# Substitutions in a nanobody against a hydrogenase maturation protease

The target was a hydrogenase maturation protease from Anaerolineae, possibly a single domain of the protein.

Target sequence: MRGIAVSRVLVIGYGNPSRRDDGVGHYVVKALRRRSGEVVDVLSFHQLVPELAERVADYDLVIFVDAHTNAYGEGLEIRPLRPDQGPSALSHHVRPEMVLAMAKALYGGEPRAFVFSIRGYDFGFGTELSEGTRKHADMAIERILEMVRNRGHGQGDRLSM

Starting nanobody: QVQLQESGGGLVQAGGSLRLSCAASGSIPNPLAVGWYRQAPGKLRELVAAIVLEIYKYYADSVKGRFTISRDNAKNTVYLQMNSLKAEDTAVYYCNAKRLENGKFQEYWGQGTQVTVSS

A model of the two together, with the target as the first chain:
């Protein structure tokens, strides 16, 4: 049912959905699943896993969505990502840059990639986002939909902070 | 520059085993991936097995359960133990290493070693 698309887009939300604002990536993915039809593929995880590298390698644009806790940071921080293995491969957690590095090394994939880090305020036990985080997440959703529309129409990258 | 040299190829009967070795002429510090590719006549080169980020082991579906990759850091050597060999495993096997440095991929290839599995 997918139409002829110029770009394949994947959005990956990750974090702990039982820890309120740490679940913001899941909230964004859920909203995109409803609003983007089949234009954007979406995945949700508690933590990133190495097996994502194969999936990621098949896309032209990959957007990772998580929470951040920097009190002096913006409510929505958007950063381009490059493959990176980090200082040690013995870490117990997989970062977006490592997924990109594995995608390149194993499968030859070179998607453009960004992380959308959304400021969290409340990380207590629970499933509901704080009002502040929800507002930032809604901005992230609109920004992702704009990016997808522009890539699908060849409008170039309109990412600006 | 680091050079990679494969050894251990040859002719073997189906069901047999071979162990390939890949020796590096120097150290590749903190490699992103080290492993083995193969290319049969008329086919594209394909990834067979790799050690990625020092601890994750990848195997192509066609070799899972039969091939084992390992690494000896003290000897700068990567091994591919190939058991239960099939005619379909006949190919030139290439050692490969990849490193990220300052955002750039550096890639090293050996010259290849022939593996021929007779039926």
């Amino acid at each position: 049912m997918r139409g002829i698309a110029v770009s394949r887009v994947l959005v990956i939300g990750y974090g702990n959905p039982s820890r309120r604002d740490d679940g913001v990536g899941h909230y964004v993915v859920k909203a995109l699943r409803r609003r983007s039809g089949e234009v954007v593929d979406v995945l949700s995880f508690h933590q990133l896993v190495p097996e994502l590298a194969e999936r990621v390698a098949d896309y032209d644009l990959v957007i990772f969505v998580d929470a951040h806790t920097n009190a002096y940071g913006e409510g929505l921080e958007i950063r381009p990502l490059r493959p990176d293995q980090g200082p040690s491969a013995l870490s117990h957690h997989v970062r977006p840059e490592m997924v990109l590095a594995m995608a390149k090394a194993l499968y030859g994939g070179e998607p453009r990639a960004f992380v959308f880090s959304i400021r969290g305020y409340d990380f207590g036990f629970g499933t509901e986002l704080s009002e502040g985080t929800r507002k930032h997440a809604d901005m992230a959703i609109e920004r992702i939909l704009e990016m997808v529309r522009n890539r699908g129409h060849g409008q170039g990258d309109r990412l600006s902070m | 520059q680091v050079q990679l040299q494969e050894s251990g190829g040859g002719l073997v009967q189906a069901g047999g085993s071979l162990r390939l070795s890949c020796a590096a002429s120097g150290s590749i510090p903190n490699p992103l991936a080290v492993g083995w590719y193969r290319q049969a006549p008329g086919k594209l080169r394909e990834l067979v097995a790799a050690i990625v980020l020092e601890i994750y082991k990848y195997y192509a579906d066609s070799v899972k359960g039969r091939f084992t990759i390992s690494r000896d850091n003290a000897k700068n050597t990567v091994y591919l133990q190939m058991n239960s060999l099939k005619a379909e495993d006949t190919a030139v096997y290439y050692c490969n290493a990849k490193r990220l440095e300052n955002g750039k991929f550096q890639e090293y290839w050996g010259q290849g070693t022939q593996v021929t599995v007779s039926s």

The target site combined helical residues (Pro50, Glu51, Met98, Ala101, Met102 and Lys104 to Tyr107) with loop residues between Arg82 and Val94. Numbering runs sequentially along each chain and follows no antibody scheme. All structures and binding effects here were computed rather than measured, and may be mistaken.

Each mutant was built from the running best, initially the starting nanobody, and compared with it. Substitutions were carried forward only where stated.

## Y58D and F105K

The mutant combining Y58D in CDR2 with F105K in CDR3 was strongly disfavored by the calculation. The binder's Tyr58 had rested against target Tyr107, and its Phe105 against target Lys104. With both rings exchanged for charged groups, no reliable binding mode emerged. Lost nonpolar surface was a plausible cause, but neither substitution could be blamed individually.

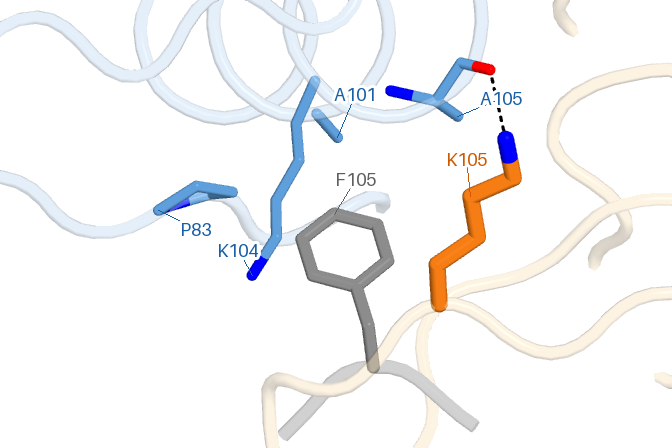
F105K near Pro83, Ala101, Lys104 and Ala105, with the old side chain gray, the new one orange and target residues blue. The close-ups each come from a single predicted structure, whose polar contacts are dashed; the description keeps to bonds found in a majority of the models.

## P31F and L53F

The calculation favored P31F in CDR1 together with L53F in CDR2, and this mutant became the running best. Binder position 31 only grazed target Gln85, before and after. At position 53, leucine had met target Ala89 and Met102, whereas phenylalanine lay against Gln85, Met98 and Met102. Flexible methionines fit well around aromatic rings, which suggested a role for Phe53, although the pair was never separated.

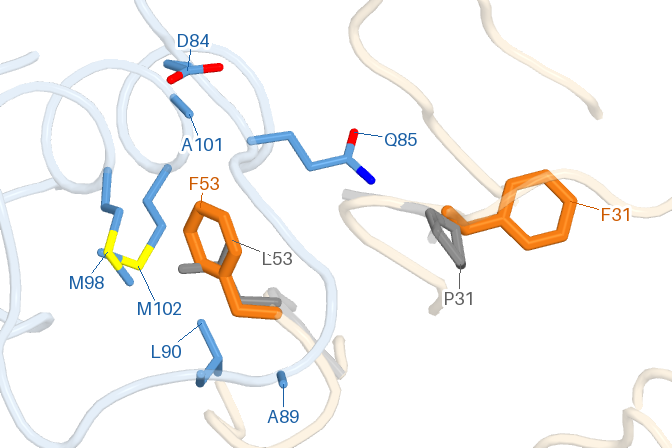
L53F and P31F near target Gln85, Ala89, Met98 and Met102.

## F105A

F105A was heavily disfavored. The binder's Phe105 had covered target Lys104 and Ala105, and with only a methyl group left, the complex could not be modelled with confidence. The ring probably mattered because it buried the hydrocarbon stem of the lysine.

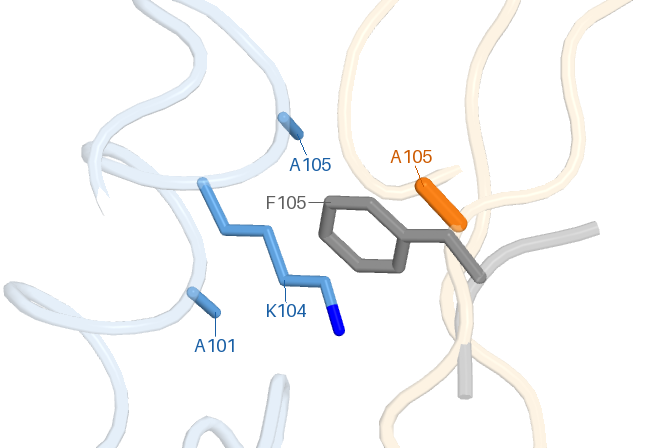
F105A near target Ala101, Lys104 and Ala105.

## F53K

The calculation also went strongly against F53K. The binder's Phe53 had nestled against target Gln85, Met98 and Met102, but the lysine mutant found no dependable placement. A charge among the methionines would presumably have lost its surrounding water without gaining a partner.

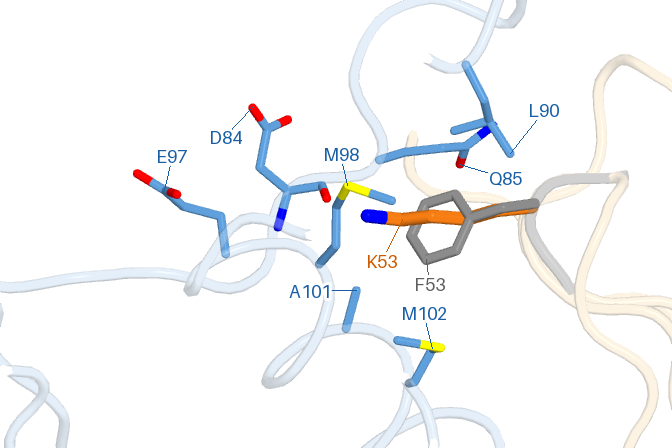
F53K laid onto the earlier design's pose, near target Gln85, Met98 and Met102.

## A33L

A33L in CDR1 was favored and joined the running best. The binder's Ala33 had made no lasting contact with the target, while leucine reached target Ala105. The longer nonpolar side chain likely filled spare room beside the helix.

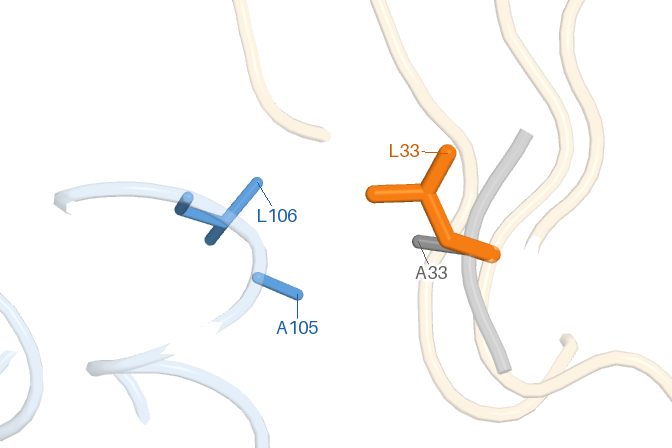
A33L near target Ala105 and Leu106.

## N30E and L100W

Pairing N30E in CDR1 with L100W in CDR3 was disfavored by a wide margin. Both binder positions kept their backbone hydrogen bonds to target Gln85, but Glu30 lacked the asparagine's contact with Ser88. Trp100 retained the leucine's contacts with target Pro83, Ala101 and Lys104 while losing Asp84, and binder Lys98 gained Ala105. These modest shifts did not explain so large a penalty, though added charge or bulk may have contributed.

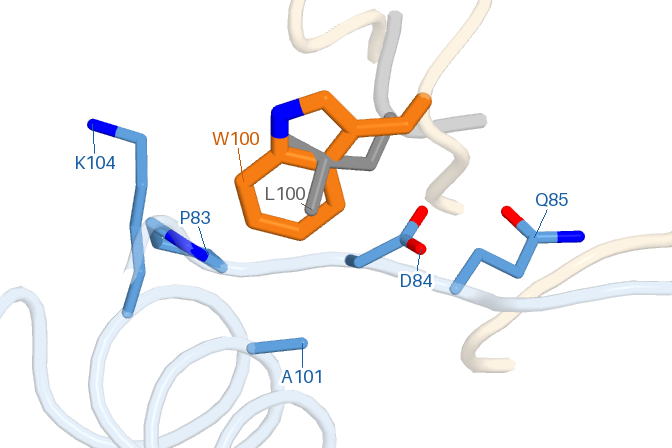
L100W near target Pro83, Asp84, Gln85, Ala101 and Lys104.

## E54D

E54D in CDR2 was neither favored nor disfavored. The binder's Glu54 had only brushed target Ser88, and the shorter aspartate had no persistent partner. Elsewhere, binder Tyr56 gained target Glu51 and Leu106, and Gly103 formed a backbone hydrogen bond to Lys104, while Leu32 lost Ala101. The acid's length seemed unimportant at this peripheral position.

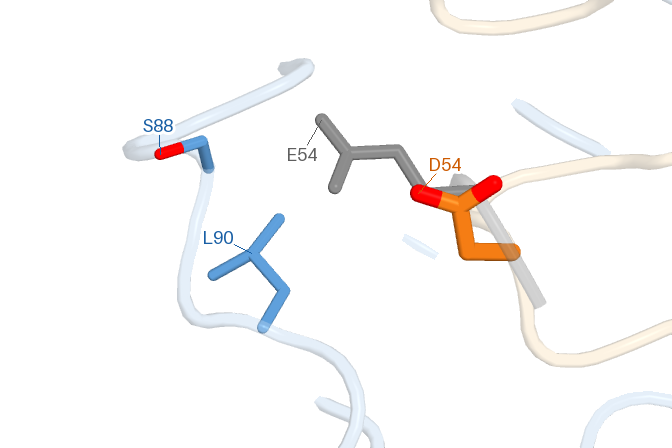
E54D near target Ser88 and Leu90.

## L32S

The calculation disfavored L32S in CDR1. The binder's Leu32 had lain against target Gln85 and Ala101, whereas serine offered a hydrogen bond to Gln85. Binder Asn30 and Leu100 lost their backbone hydrogen bonds to that glutamine, although Ile55 gained contact with target Ala89 and Gly103 bonded to Lys104. The new polar bonds apparently could not replace the leucine's nonpolar bulk.

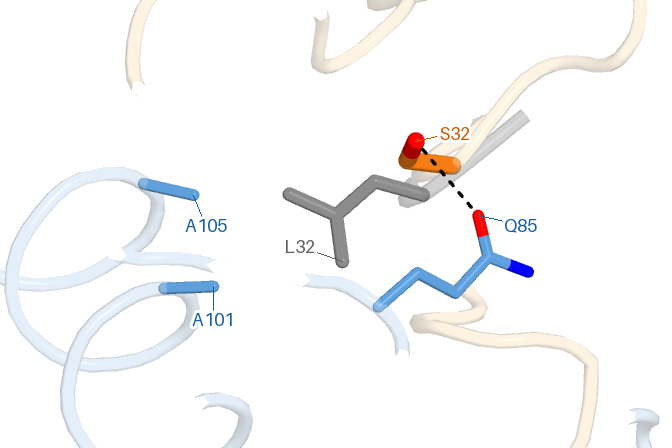
L32S near target Gln85, Ala101 and Ala105.

## F105R

F105R came out strongly disfavored. Where the binder's phenylalanine had covered target Lys104 and Ala105, arginine scarcely reached Lys104. Binder Leu100 lost its contact with target Asp84, and new backbone hydrogen bonds, from Leu100 to Gln85 and Asn102 to Asp84, did not compensate. As with alanine, the missing ring was the likely problem, perhaps worsened by a positive charge near the lysine.

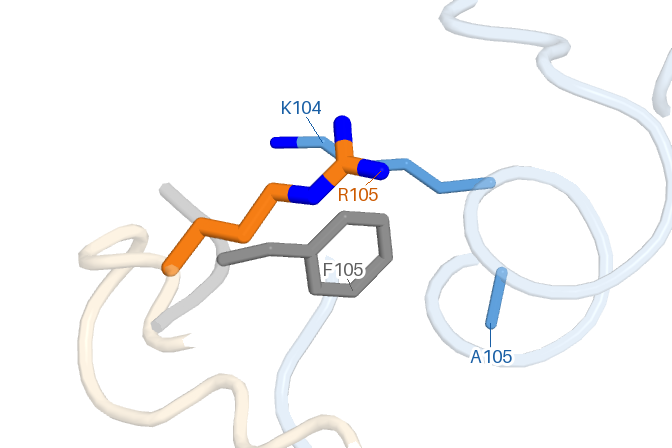
F105R near target Lys104 and Ala105.

## Y58I and G103S

The calculation weighed heavily against Y58I combined with G103S in CDR3. The binder's Tyr58 had sat against target Leu106 and Tyr107, but isoleucine only skimmed Pro50 and Tyr107. Ser103 hydrogen-bonded to target Arg82 and, through the backbone, to Lys104, both of which glycine had merely approached. Binder Leu33, Tyr56 and Lys98 also gained contacts. Losing the tyrosine may have outweighed all this, though the mutant could not separate the two effects.

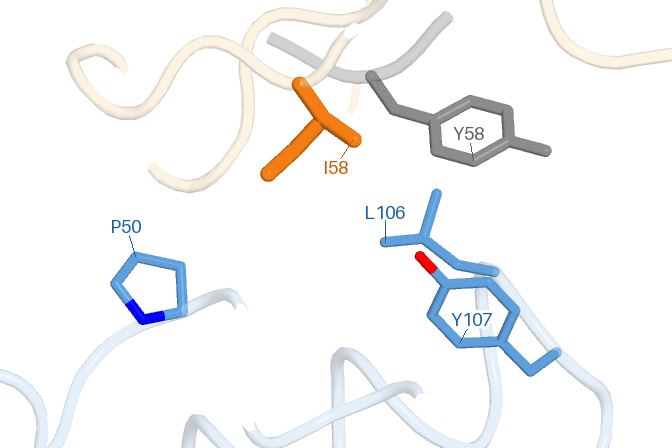
Y58I near target Pro50, Leu106 and Tyr107.

## L33Q and F53P

L33Q with F53P was sharply disfavored. The binder's Leu33 had touched target Ala105, and its Phe53 had spanned Gln85, Met98, Ala101 and Met102. No trustworthy complex was obtained for the mutant. Glutamine added polarity, while proline removed the aromatic ring and restricted the CDR2 backbone, so either could have been responsible.

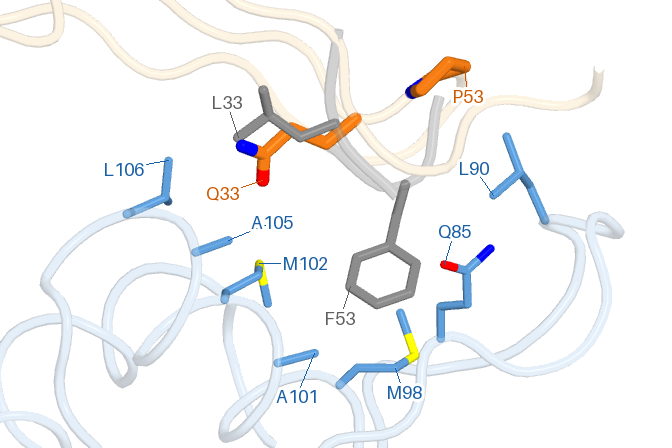
F53P and L33Q laid onto the earlier design's pose, near target Met98, Met102, Ala105 and Leu106.

## L32F

The calculation favored L32F, which was carried into the running best. The binder's Phe32 kept the leucine's contacts with target Gln85 and Ala101 and extended to Ala105. Binder Tyr56 also gained target Glu51 and Leu106, and Lys98 gained Ala105. Together with the serine result, this suggested that the small alanines left room for a large nonpolar side chain.

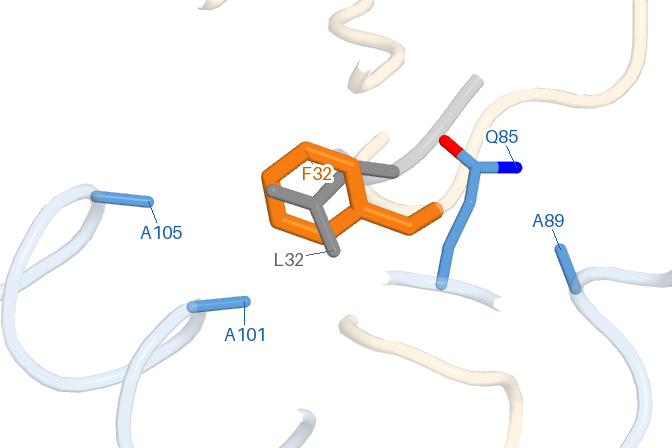
L32F near target Gln85, Ala89, Ala101 and Ala105.

## E54D with Phe32 present

On the new running best, E54D made no appreciable difference to the calculation. Glutamate and aspartate both leaned against target Leu90, and binder Tyr56 added a contact with Met102. Either acid appeared adequate.

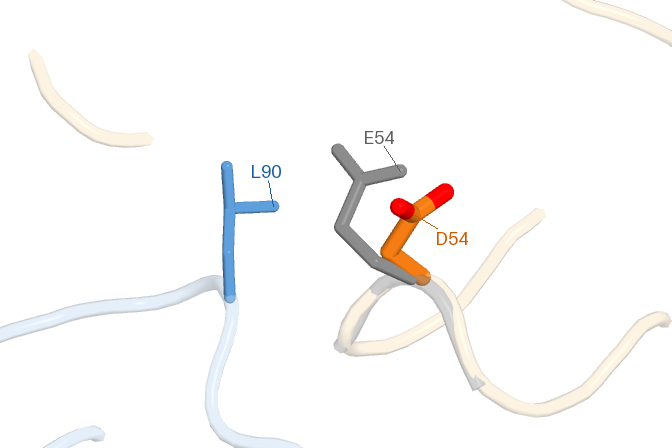
E54D near target Leu90.

## N30S

N30S was disfavored. The binder's Asn30 had made a backbone hydrogen bond to target Gln85, which Ser30 touched only lightly. Binder Tyr56 also lost target Glu51 and Leu106. Since serine has the same backbone groups, the cause may have been a small shift in how the binder sat.

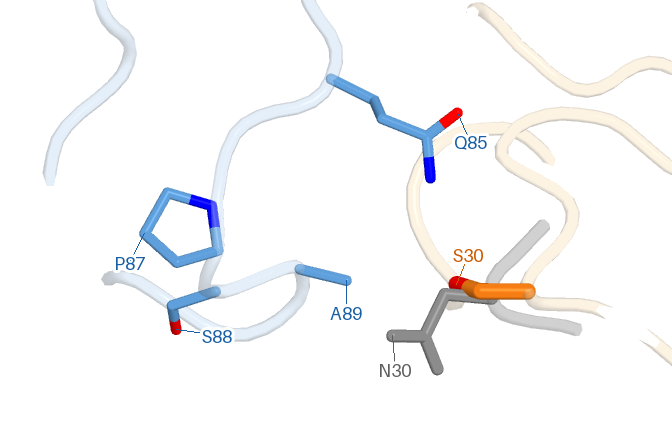
N30S near target Gln85, Pro87, Ser88 and Ala89.

## N30S and E54D

Combining N30S with E54D drew no clear preference from the calculation, and the running best stayed. This time the binder's Ser30 preserved the backbone hydrogen bond to target Gln85, and Asp54 kept the contact with Leu90. Asparagine was therefore not essential to the bond in the model, though the contacts did not reveal why serine kept it only here.

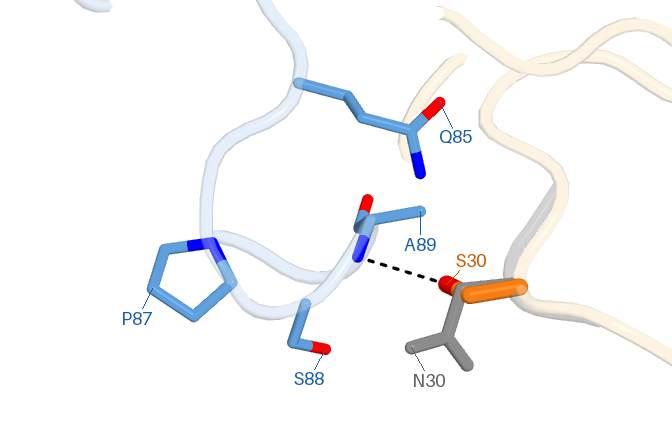
N30S near target Gln85, Pro87, Ser88 and Ala89.

## E101S and Q106T

The CDR3 pair E101S and Q106T was disfavored by the calculation. Neither binder position contacted the target consistently, before or after, although binder Tyr56 lost target Glu51. The contacts gave little explanation, and an indirect effect on loop shape remained a guess.

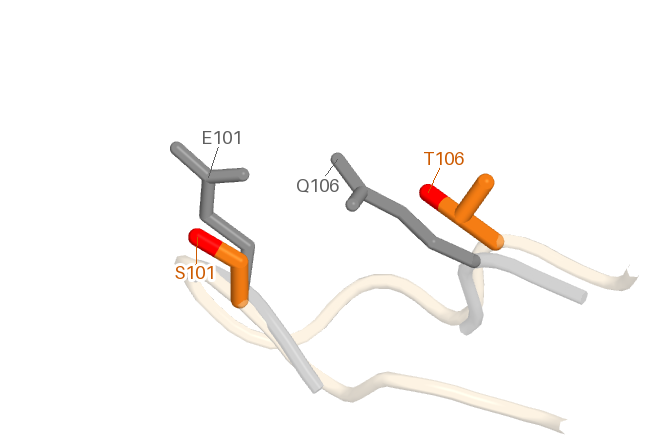
E101S and Q106T, with no target residue close enough to be drawn.

## Y58L

Y58L was strongly disfavored. The binder's tyrosine had engaged target Leu106 and Tyr107, whereas leucine met Glu51 instead. Binder Leu33 gained target Leu106 and Tyr56 gained Val94, but Val52 lost Leu106, Phe53 lost Ala101 and Tyr56 lost Glu51. This single substitution agreed with the earlier aspartate and isoleucine mutants, implying that position 58 needed the tyrosine's shape and that hydrophobicity alone was insufficient.

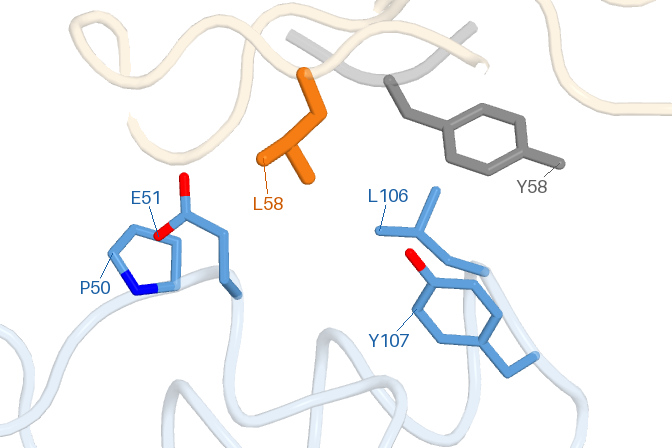
Y58L near target Pro50, Glu51, Leu106 and Tyr107.

## The final design

The best design overall carried P31F, L32F, A33L and L53F. It was strongly favored over the starting nanobody, and its interface was predicted with confidence.

Final sequence: QVQLQESGGGLVQAGGSLRLSCAASGSIPNFFLVGWYRQAPGKLRELVAAIVFEIYKYYADSVKGRFTISRDNAKNTVYLQMNSLKAEDTAVYYCNAKRLENGKFQEYWGQGTQVTVSS

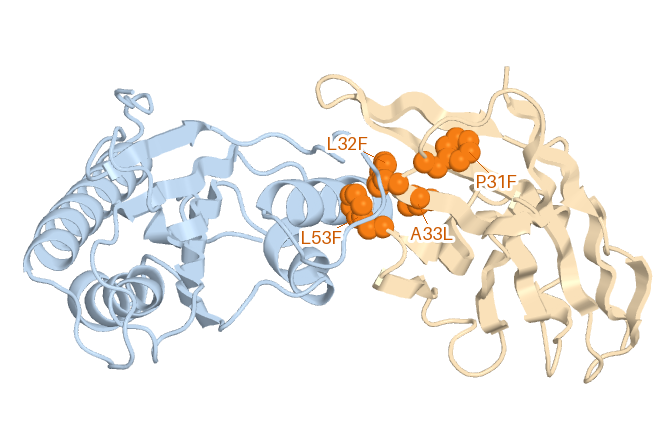
The whole final complex, with the target pale blue, the binder pale orange and side chains that differ from the start as orange spheres.

## What the predictions favored against this target

The predictions favored aromatic side chains along the target helix running through Met98 to Tyr107. On the binder, these were Phe32 over Ala101 and Ala105, Phe53 against Met98 and Met102, Tyr58 beside Leu106 and Tyr107, and Phe105 across Lys104 and Ala105. Leucine was preferred to alanine at position 33, although its direct contact did not persist in the final model.

Binder Leu47, Val52, Tyr56 and Lys98 supplied further contacts but were never varied. The target loop was held by backbone hydrogen bonds, from binder Asn30 and Leu100 to Gln85 and from Asn102 to Arg82. Position 54 accepted either acid.

The predictions argued against a small polar residue at binder position 32, a positive charge at 53 or 105, alanine at 105, and an aliphatic replacement at 58. New hydrogen bonds did not rescue mutants that had given up these large nonpolar contacts.